Scientist: The target is a Single Cache domain-containing protein from Alcanivorax.

Target sequence: MRFLTAIFLFGVMSVSPVWSADDPKLPDTEKSDAQKDMDTLAQAGIRQALEAIAKSGGMYPFGLISVDGNLQAVGYSGAKEEAPDPEDWSKALFMKLRQIGNEQPEVDMMSIYRLHEVENDKGEKVVGVWAEIDHRDVRPWVIFVPLIKNAEGKHEIGETIYYATDQPLFEKREAGND

Starting minibinder: SKEKKLKFIAWFLKADGISSEDVEKIREKLEKEEEYDRESVKKILKEVLPGESDKEIDSNVTFILDIMLFFN

Computed backbone of the complex, before any changes:
Amino acid sequence: MRFLTAIFLFGVMSVSPVWSADDPKLPDTEKSDAQKDMDTLAQAGIRQALEAIAKSGGMYPFGLISVDGNLQAVGYSGAKEEAPDPEDWSKALFMKLRQIGNEQPEVDMMSIYRLHEVENDKGEKVVGVWAEIDHRDVRPWVIFVPLIKNAEGKHEIGETIYYATDQPLFEKREAGND
Amino acid sequence: SKEKKLKFIAWFLKADGISSEDVEKIREKLEKEEEYDRESVKKILKEVLPGESDKEIDSNVTFILDIMLFFN
């Protein structure tokens, strides 16, 4: 089973990870401070995405950045009827986040969140929250949170899936800034 | 398309705090250009935003070029 559309557009590639304290699958007692910070950022962004989905039945792509330890959102605030196609908006937002990271050394983490459909091992289409999380000092991760409708028509979350990626939001750490 | 690229540029310029009037002037001037390079885009931004710092102008020039040249 392949994630052709999403992986190709945002460049998720399988890489054999080097196991370390920065692995998001480790228990909290074995994680580095940087990975714990990434978990906190991802939890905030995924919660925001799930709240939007619960309220309106969907979500529009948005980013979160951490600036000196404070979270800031980067998202669409224009008229709903003028909103670009979500896939196109995600690409432009990714490009903007990269520029922010290149220009603002005080940004230590960035993330981008979108609704995404994958095909599971059984050939079934699964929609969920696709989160790309990056930190200047550790490898980037993709987090996928599947959405499952229960008998009442409400969304429940499935088991979170983690992917390594070699397409980071941060291109290069700025030497000598602050 | 060029129209789509200009919509993204306009939106992000507004998000950076540029007035809707100035954003529209920038969009119109960019729409008239056939080719985009750093000097031509910088000229447009300085004409519309004469009070902006060189750092802010250069940042917006970089983003505009990224969208115009590499967004597909």

Colleague: All structures and outcomes here are computed, so they predict binding rather than measure it.

Scientist: The first round is Phe70Val, in the binder's fourth helix, where the phenylalanine only grazes the target's Met95. What happens?

Colleague: The modelled interface deteriorates, with no reliable placement of the binder. So light a contact hardly explains that, though valine's poor fit in helices may contribute.

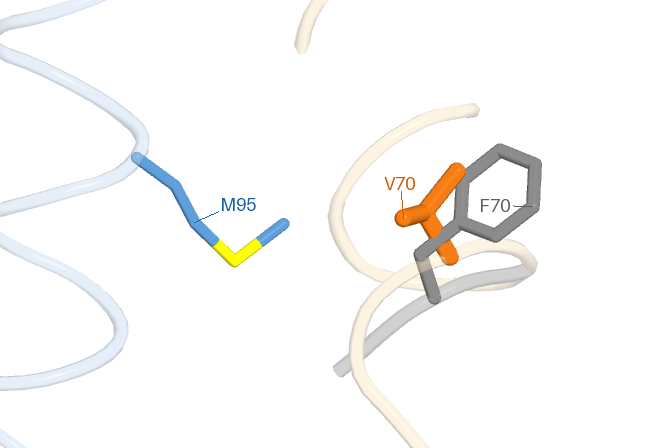
Phe70Val overlaid on the earlier pose near Met95, with the old side chain gray, the new one orange and target residues blue. These views use one predicted model apiece and draw its polar contacts as dashes; the text counts only contacts that most of the models share.

Scientist: What about Thr62Lys? That threonine, on the same helix, just brushes the target's Gln99.

Colleague: It is predicted to diminish binding, and the pose becomes uncertain. A long, positive side chain may be awkward beside a target helix that already carries Lys96.

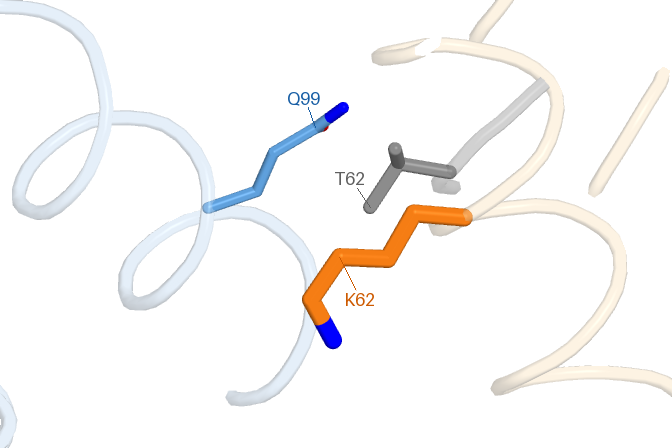
Thr62Lys beside the target's Gln99.

Scientist: Phe71, in the binder's terminal loop, rests against the target's Asp88, Lys91, Ala92 and Met95. How does Phe71Val fare?

Colleague: The calculation disfavors it and settles on no clear pose. Valine is probably too short to cover the stretch of helix that the ring spans.

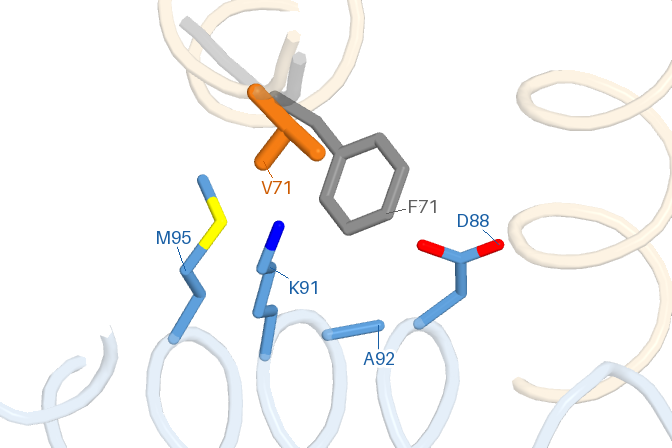
Phe71Val overlaid on the earlier pose, with the target's Asp88, Lys91, Ala92 and Met95.

Scientist: And Phe8Tyr, in the binder's first helix? Phe8 nestles among the target's Pro84, Asp88, Trp89 and Ala92.

Colleague: Predicted binding diminishes, and no dependable complex emerges. Tyrosine adds only a hydroxyl, so this site may lack room for it or a partner to offset its burial.

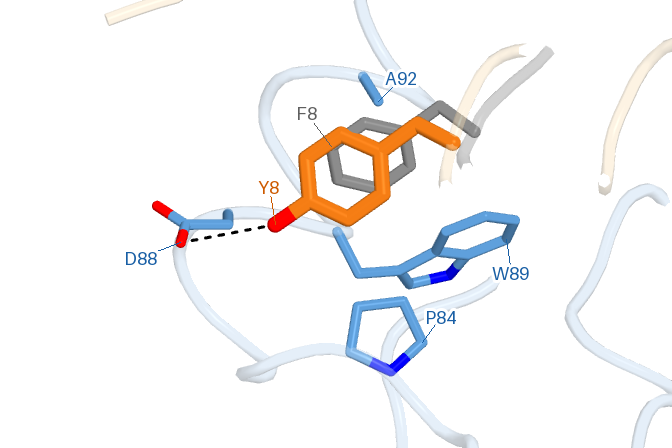
Phe8Tyr among the target's Pro84, Asp88, Trp89 and Ala92.

Scientist: One turn along, the binder's Trp11 lies against the target's Tyr76 and Trp89. What does Trp11Lys do?

Colleague: The modelled interface deteriorates, leaving the binder's position in doubt. A flexible, charged chain is likely a poor substitute for a flat ring against these aromatic residues.

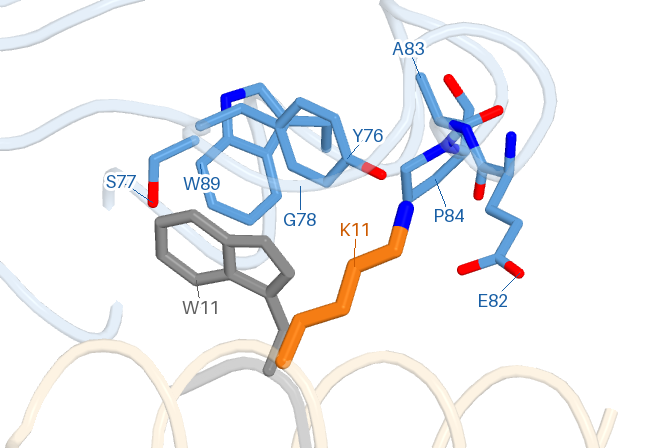
Trp11Lys overlaid on the earlier pose, near the target's Tyr76, Glu82, Pro84 and Trp89.

Scientist: Ser59, in the binder's fourth helix, hydrogen-bonds to the target's Gln99 and Glu103, and also bonds to Gln99 through its backbone. What about Ser59Glu?

Colleague: That is disfavored by the calculation, without a trustworthy pose. Glutamate probably overshoots the serine's close hydrogen bonds, and it would bring negative charge near Glu103.

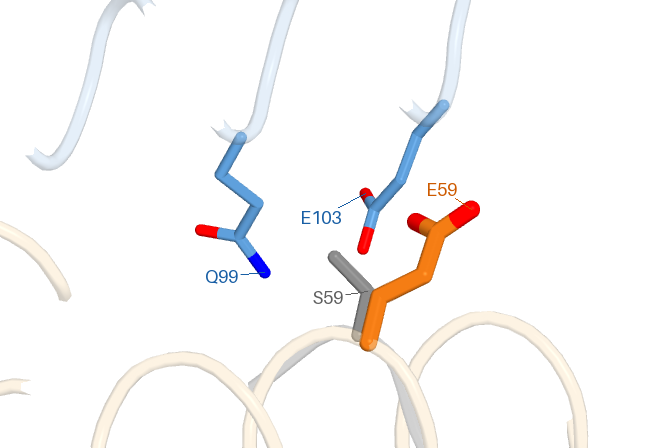
Ser59Glu overlaid on the earlier pose, with the target's Gln99 and Glu103.

Scientist: And Ser59His, facing those same two partners?

Colleague: It too is predicted to diminish binding, with the docking unresolved. Histidine can donate hydrogen bonds and isn't negative, so size may be the shared problem.

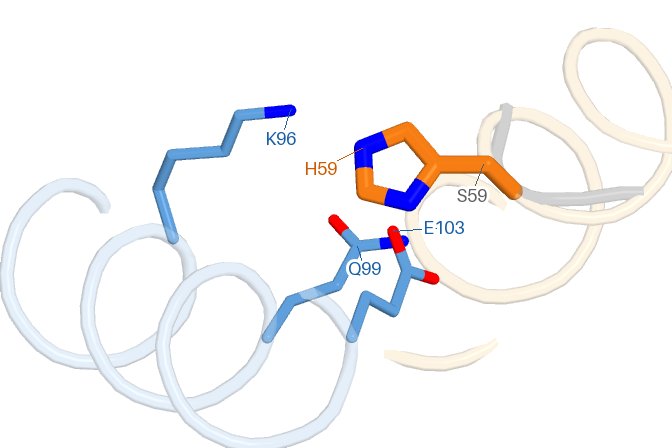
Ser59His near the target's Lys96, Gln99 and Glu103.

Scientist: The next round is Glu3Leu+Phe70His. The binder's Glu3, in the first helix, has no lasting target contact, and Phe70 grazes Met95.

Colleague: The pair is predicted to boost binding greatly and becomes the working design. Leu3 still makes no steady contact and His70 only skims Met95, but the binder's Asp66 now packs against that methionine. The contacts explain little of so large a gain, and neither mutation can be credited alone.

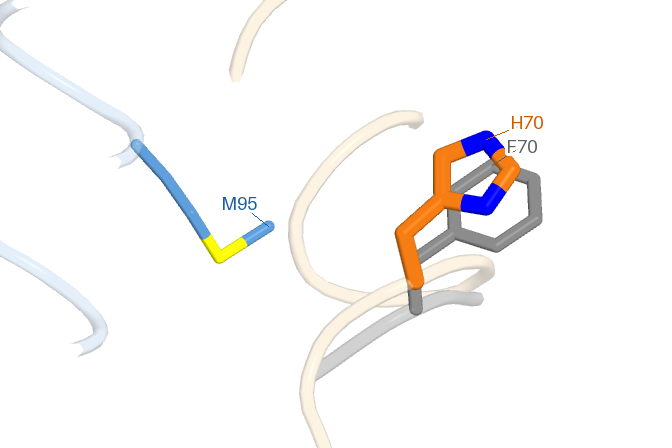
Phe70His beside the target's Met95.

Scientist: The binder's Asp16, in the first helix, initially forms a salt bridge with the target's Lys96 but only brushes it in the working design. What does Asp16Gln do?

Colleague: The modelled interface deteriorates sharply, and the binder has no convincing placement. Charges attract at a distance, so the aspartate may matter even without a close contact.

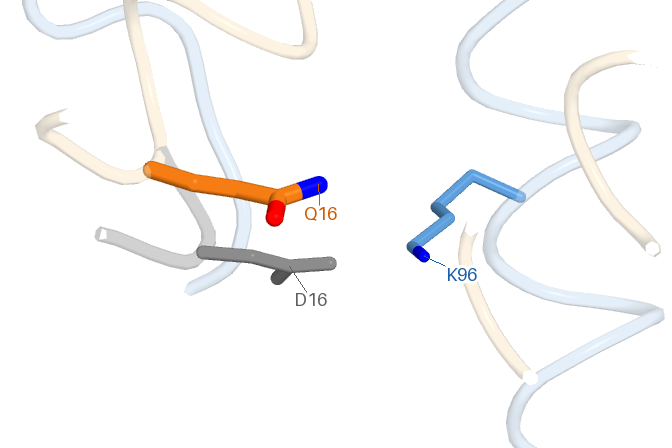
Asp16Gln near the target's Lys96.

Scientist: How about Asp16Leu, replacing that same light contact with a hydrophobic side chain?

Colleague: The calculation strongly disfavors it, again without a reliable pose. Both replacements remove the negative charge, which fits an electrostatic role without proving one.

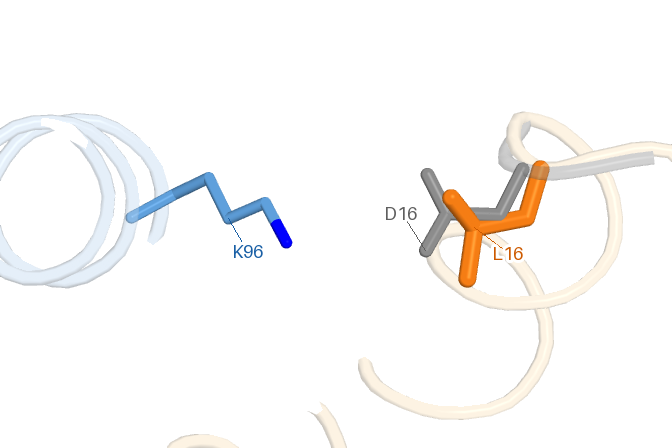
Asp16Leu overlaid on the earlier pose, near the target's Lys96.

Scientist: Now Ser59Gln+Asp66Asn, both in the binder's fourth helix. Ser59 bonds to Gln99 and Glu103, while Asp66 leans on Met95.

Colleague: Together they diminish predicted binding steeply, and the arrangement is uncertain. Glutamine may again be too big at 59, but asparagine also removes a charge, and their effects can't be separated.

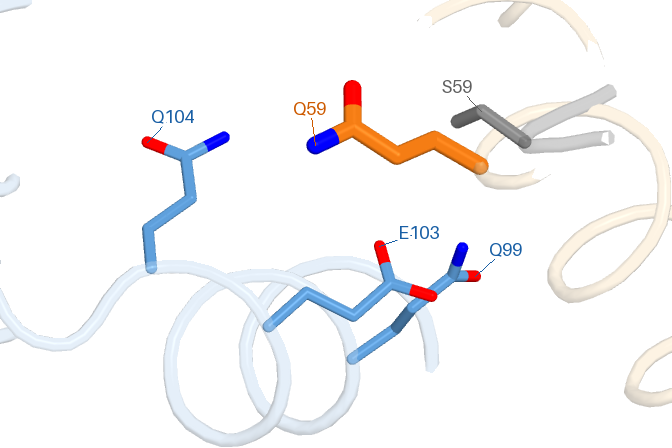
Ser59Gln near the target's Gln99, Glu103 and Gln104.

Scientist: What about Phe12Leu+Phe63Ile? From the binder's first helix, Phe12 touches the target's Trp89, Ala92 and Lys96. From the fourth, Phe63 touches Lys96 and Gln99.

Colleague: They are heavily disfavored by the calculation, which finds no credible pose. Smaller side chains may leave gaps around the hydrocarbon stem of Lys96, though either mutation could be responsible.

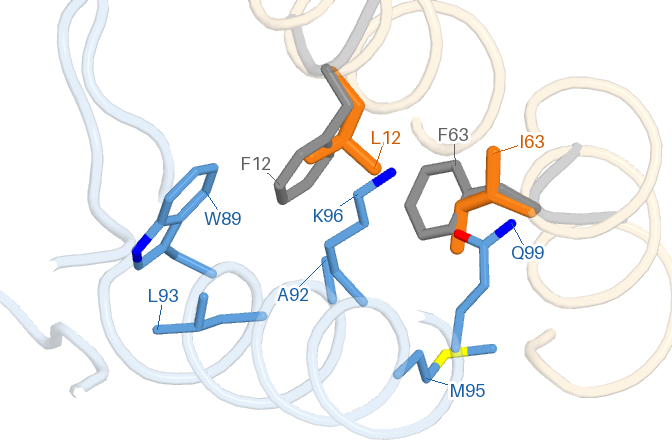
Phe12Leu+Phe63Ile overlaid on the earlier pose, with the target's Trp89, Ala92, Lys96 and Gln99.

Scientist: The binder's His70 skims Met95. How does His70Arg compare?

Colleague: The modelled interface deteriorates, so histidine stays. Arginine makes the same marginal contact with Met95, which leaves the difference unexplained.

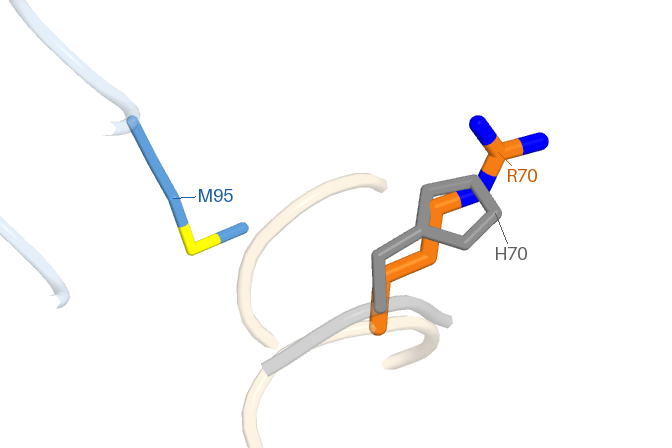
His70Arg beside the target's Met95.

Scientist: And Trp11His? In the working design, the binder's Trp11 sits against the target's Tyr76 and Pro84.

Colleague: It is predicted to boost binding and joins the working design. His11 packs against Tyr76 and Trp89 and hydrogen-bonds to the backbone of the target's Gly75. Unlike lysine, it keeps a flat ring, and it probably gains by placing a polar group within reach of the backbone.

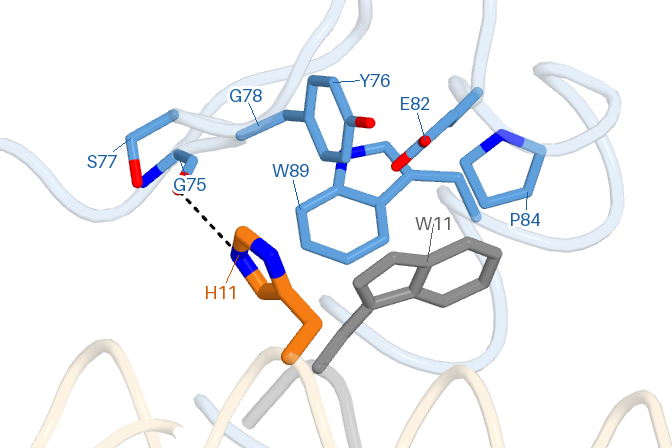
Trp11His with the target's Gly75, Tyr76, Pro84 and Trp89.

Scientist: This round is Phe12Thr+His70Tyr. The binder's Phe12 now contacts the target's Trp89, Ala92, Leu93 and Lys96, and His70 still grazes Met95.

Colleague: Predicted binding diminishes drastically, and no pose can be trusted. Small, polar threonine would plausibly leave that hydrophobic patch uncovered, but the tyrosine may contribute too.

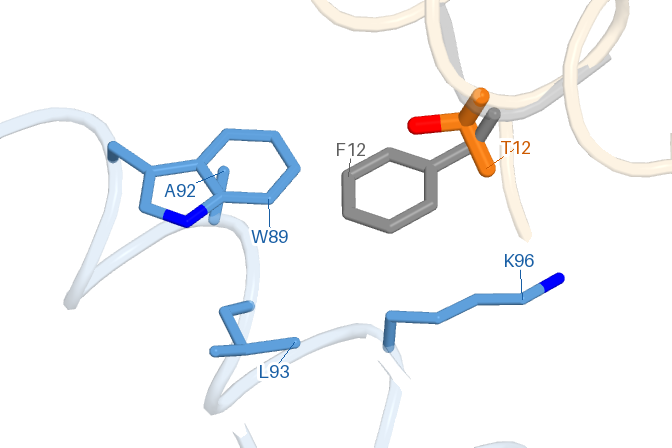
Phe12Thr overlaid on the earlier pose, with the target's Trp89, Ala92, Leu93 and Lys96.

Scientist: The binder's Asp66 rests on Met95. What comes of Asp66Leu?

Colleague: The calculation disfavors it by a wide margin. The binder adopts a different pose, with Leu66 against the target's Leu50 and Glu51. Perhaps an added hydrophobic patch encourages another docking arrangement, or the aspartate's charge helps specify the original one.

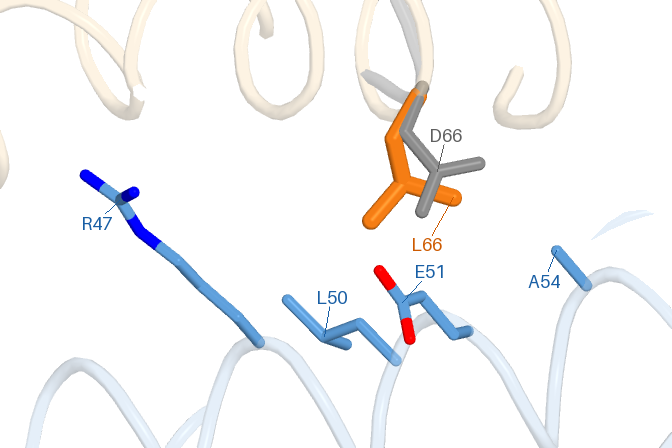
Asp66Leu with the old binder overlaid on the new pose, near the target's Arg47, Leu50, Glu51 and Ala54.

Scientist: What about Phe8Leu? The binder's Phe8 still sits among Pro84, Asp88, Trp89 and Ala92.

Colleague: The modelled interface improves, and the mutation is carried forward. Leucine keeps all those partners. His11 now packs against Pro84 and hydrogen-bonds to the backbone of the target's Glu82, while the binder's Thr62 settles against Gln99 and Phe63 loses that contact. A smaller nonpolar residue may let the binder seat more closely, consistent with the result for bulkier tyrosine.

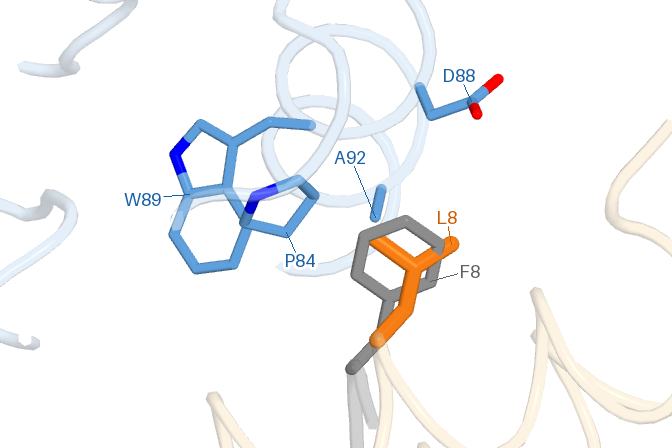
Phe8Leu among the target's Pro84, Asp88, Trp89 and Ala92.

Scientist: Which design comes out best overall?

Colleague: The one carrying Glu3Leu+Phe8Leu+Trp11His+Phe70His. The calculation favors it far above the start and is confident in its interface.

Final sequence: SKLKKLKLIAHFLKADGISSEDVEKIREKLEKEEEYDRESVKKILKEVLPGESDKEIDSNVTFILDIMLHFN

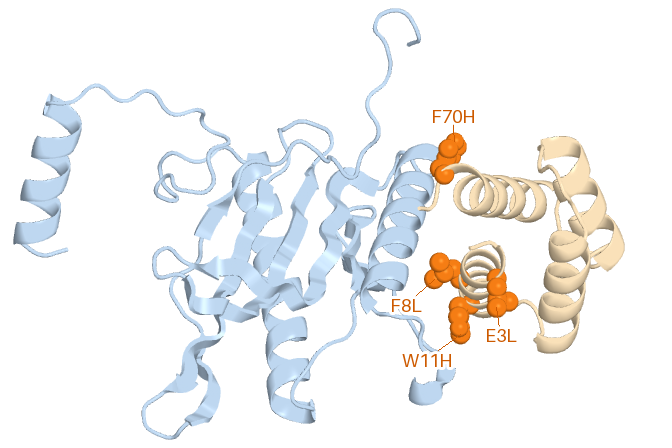
The final complex, with the target pale blue, the binder pale orange and side chains that differ from the start as orange spheres.

Scientist: So what does this target want from a binder?

Colleague: The predictions favor nonpolar cover along the target helix from Asp88 to Lys96. The binder supplies it with a compact leucine at 8, isoleucine at 67 and phenylalanines at 12, 63 and 71. Phe71 has direct support, whereas Phe12 and Phe63 change only in paired mutations and Ile67 is untested. At 11, they favor a small polar ring that packs against the target's Tyr76 and Trp89 and bonds to nearby backbone.

Around that core, the modelled interface uses the binder's Ser59 to hydrogen-bond with Gln99 and Glu103, Thr62 to pack against Gln99, and the untested Lys4 to form a salt bridge with Asp88. The predictions also favor aspartates at 16 and 66, and histidine over arginine at 70.

They argue against larger residues at 59, tyrosine at 8, lysine at 11 or 62, valine at 70 or 71, and uncharged replacements for those aspartates. Even positions with only faint contacts, such as 16 and 70, can shift predicted binding, so they deserve care too.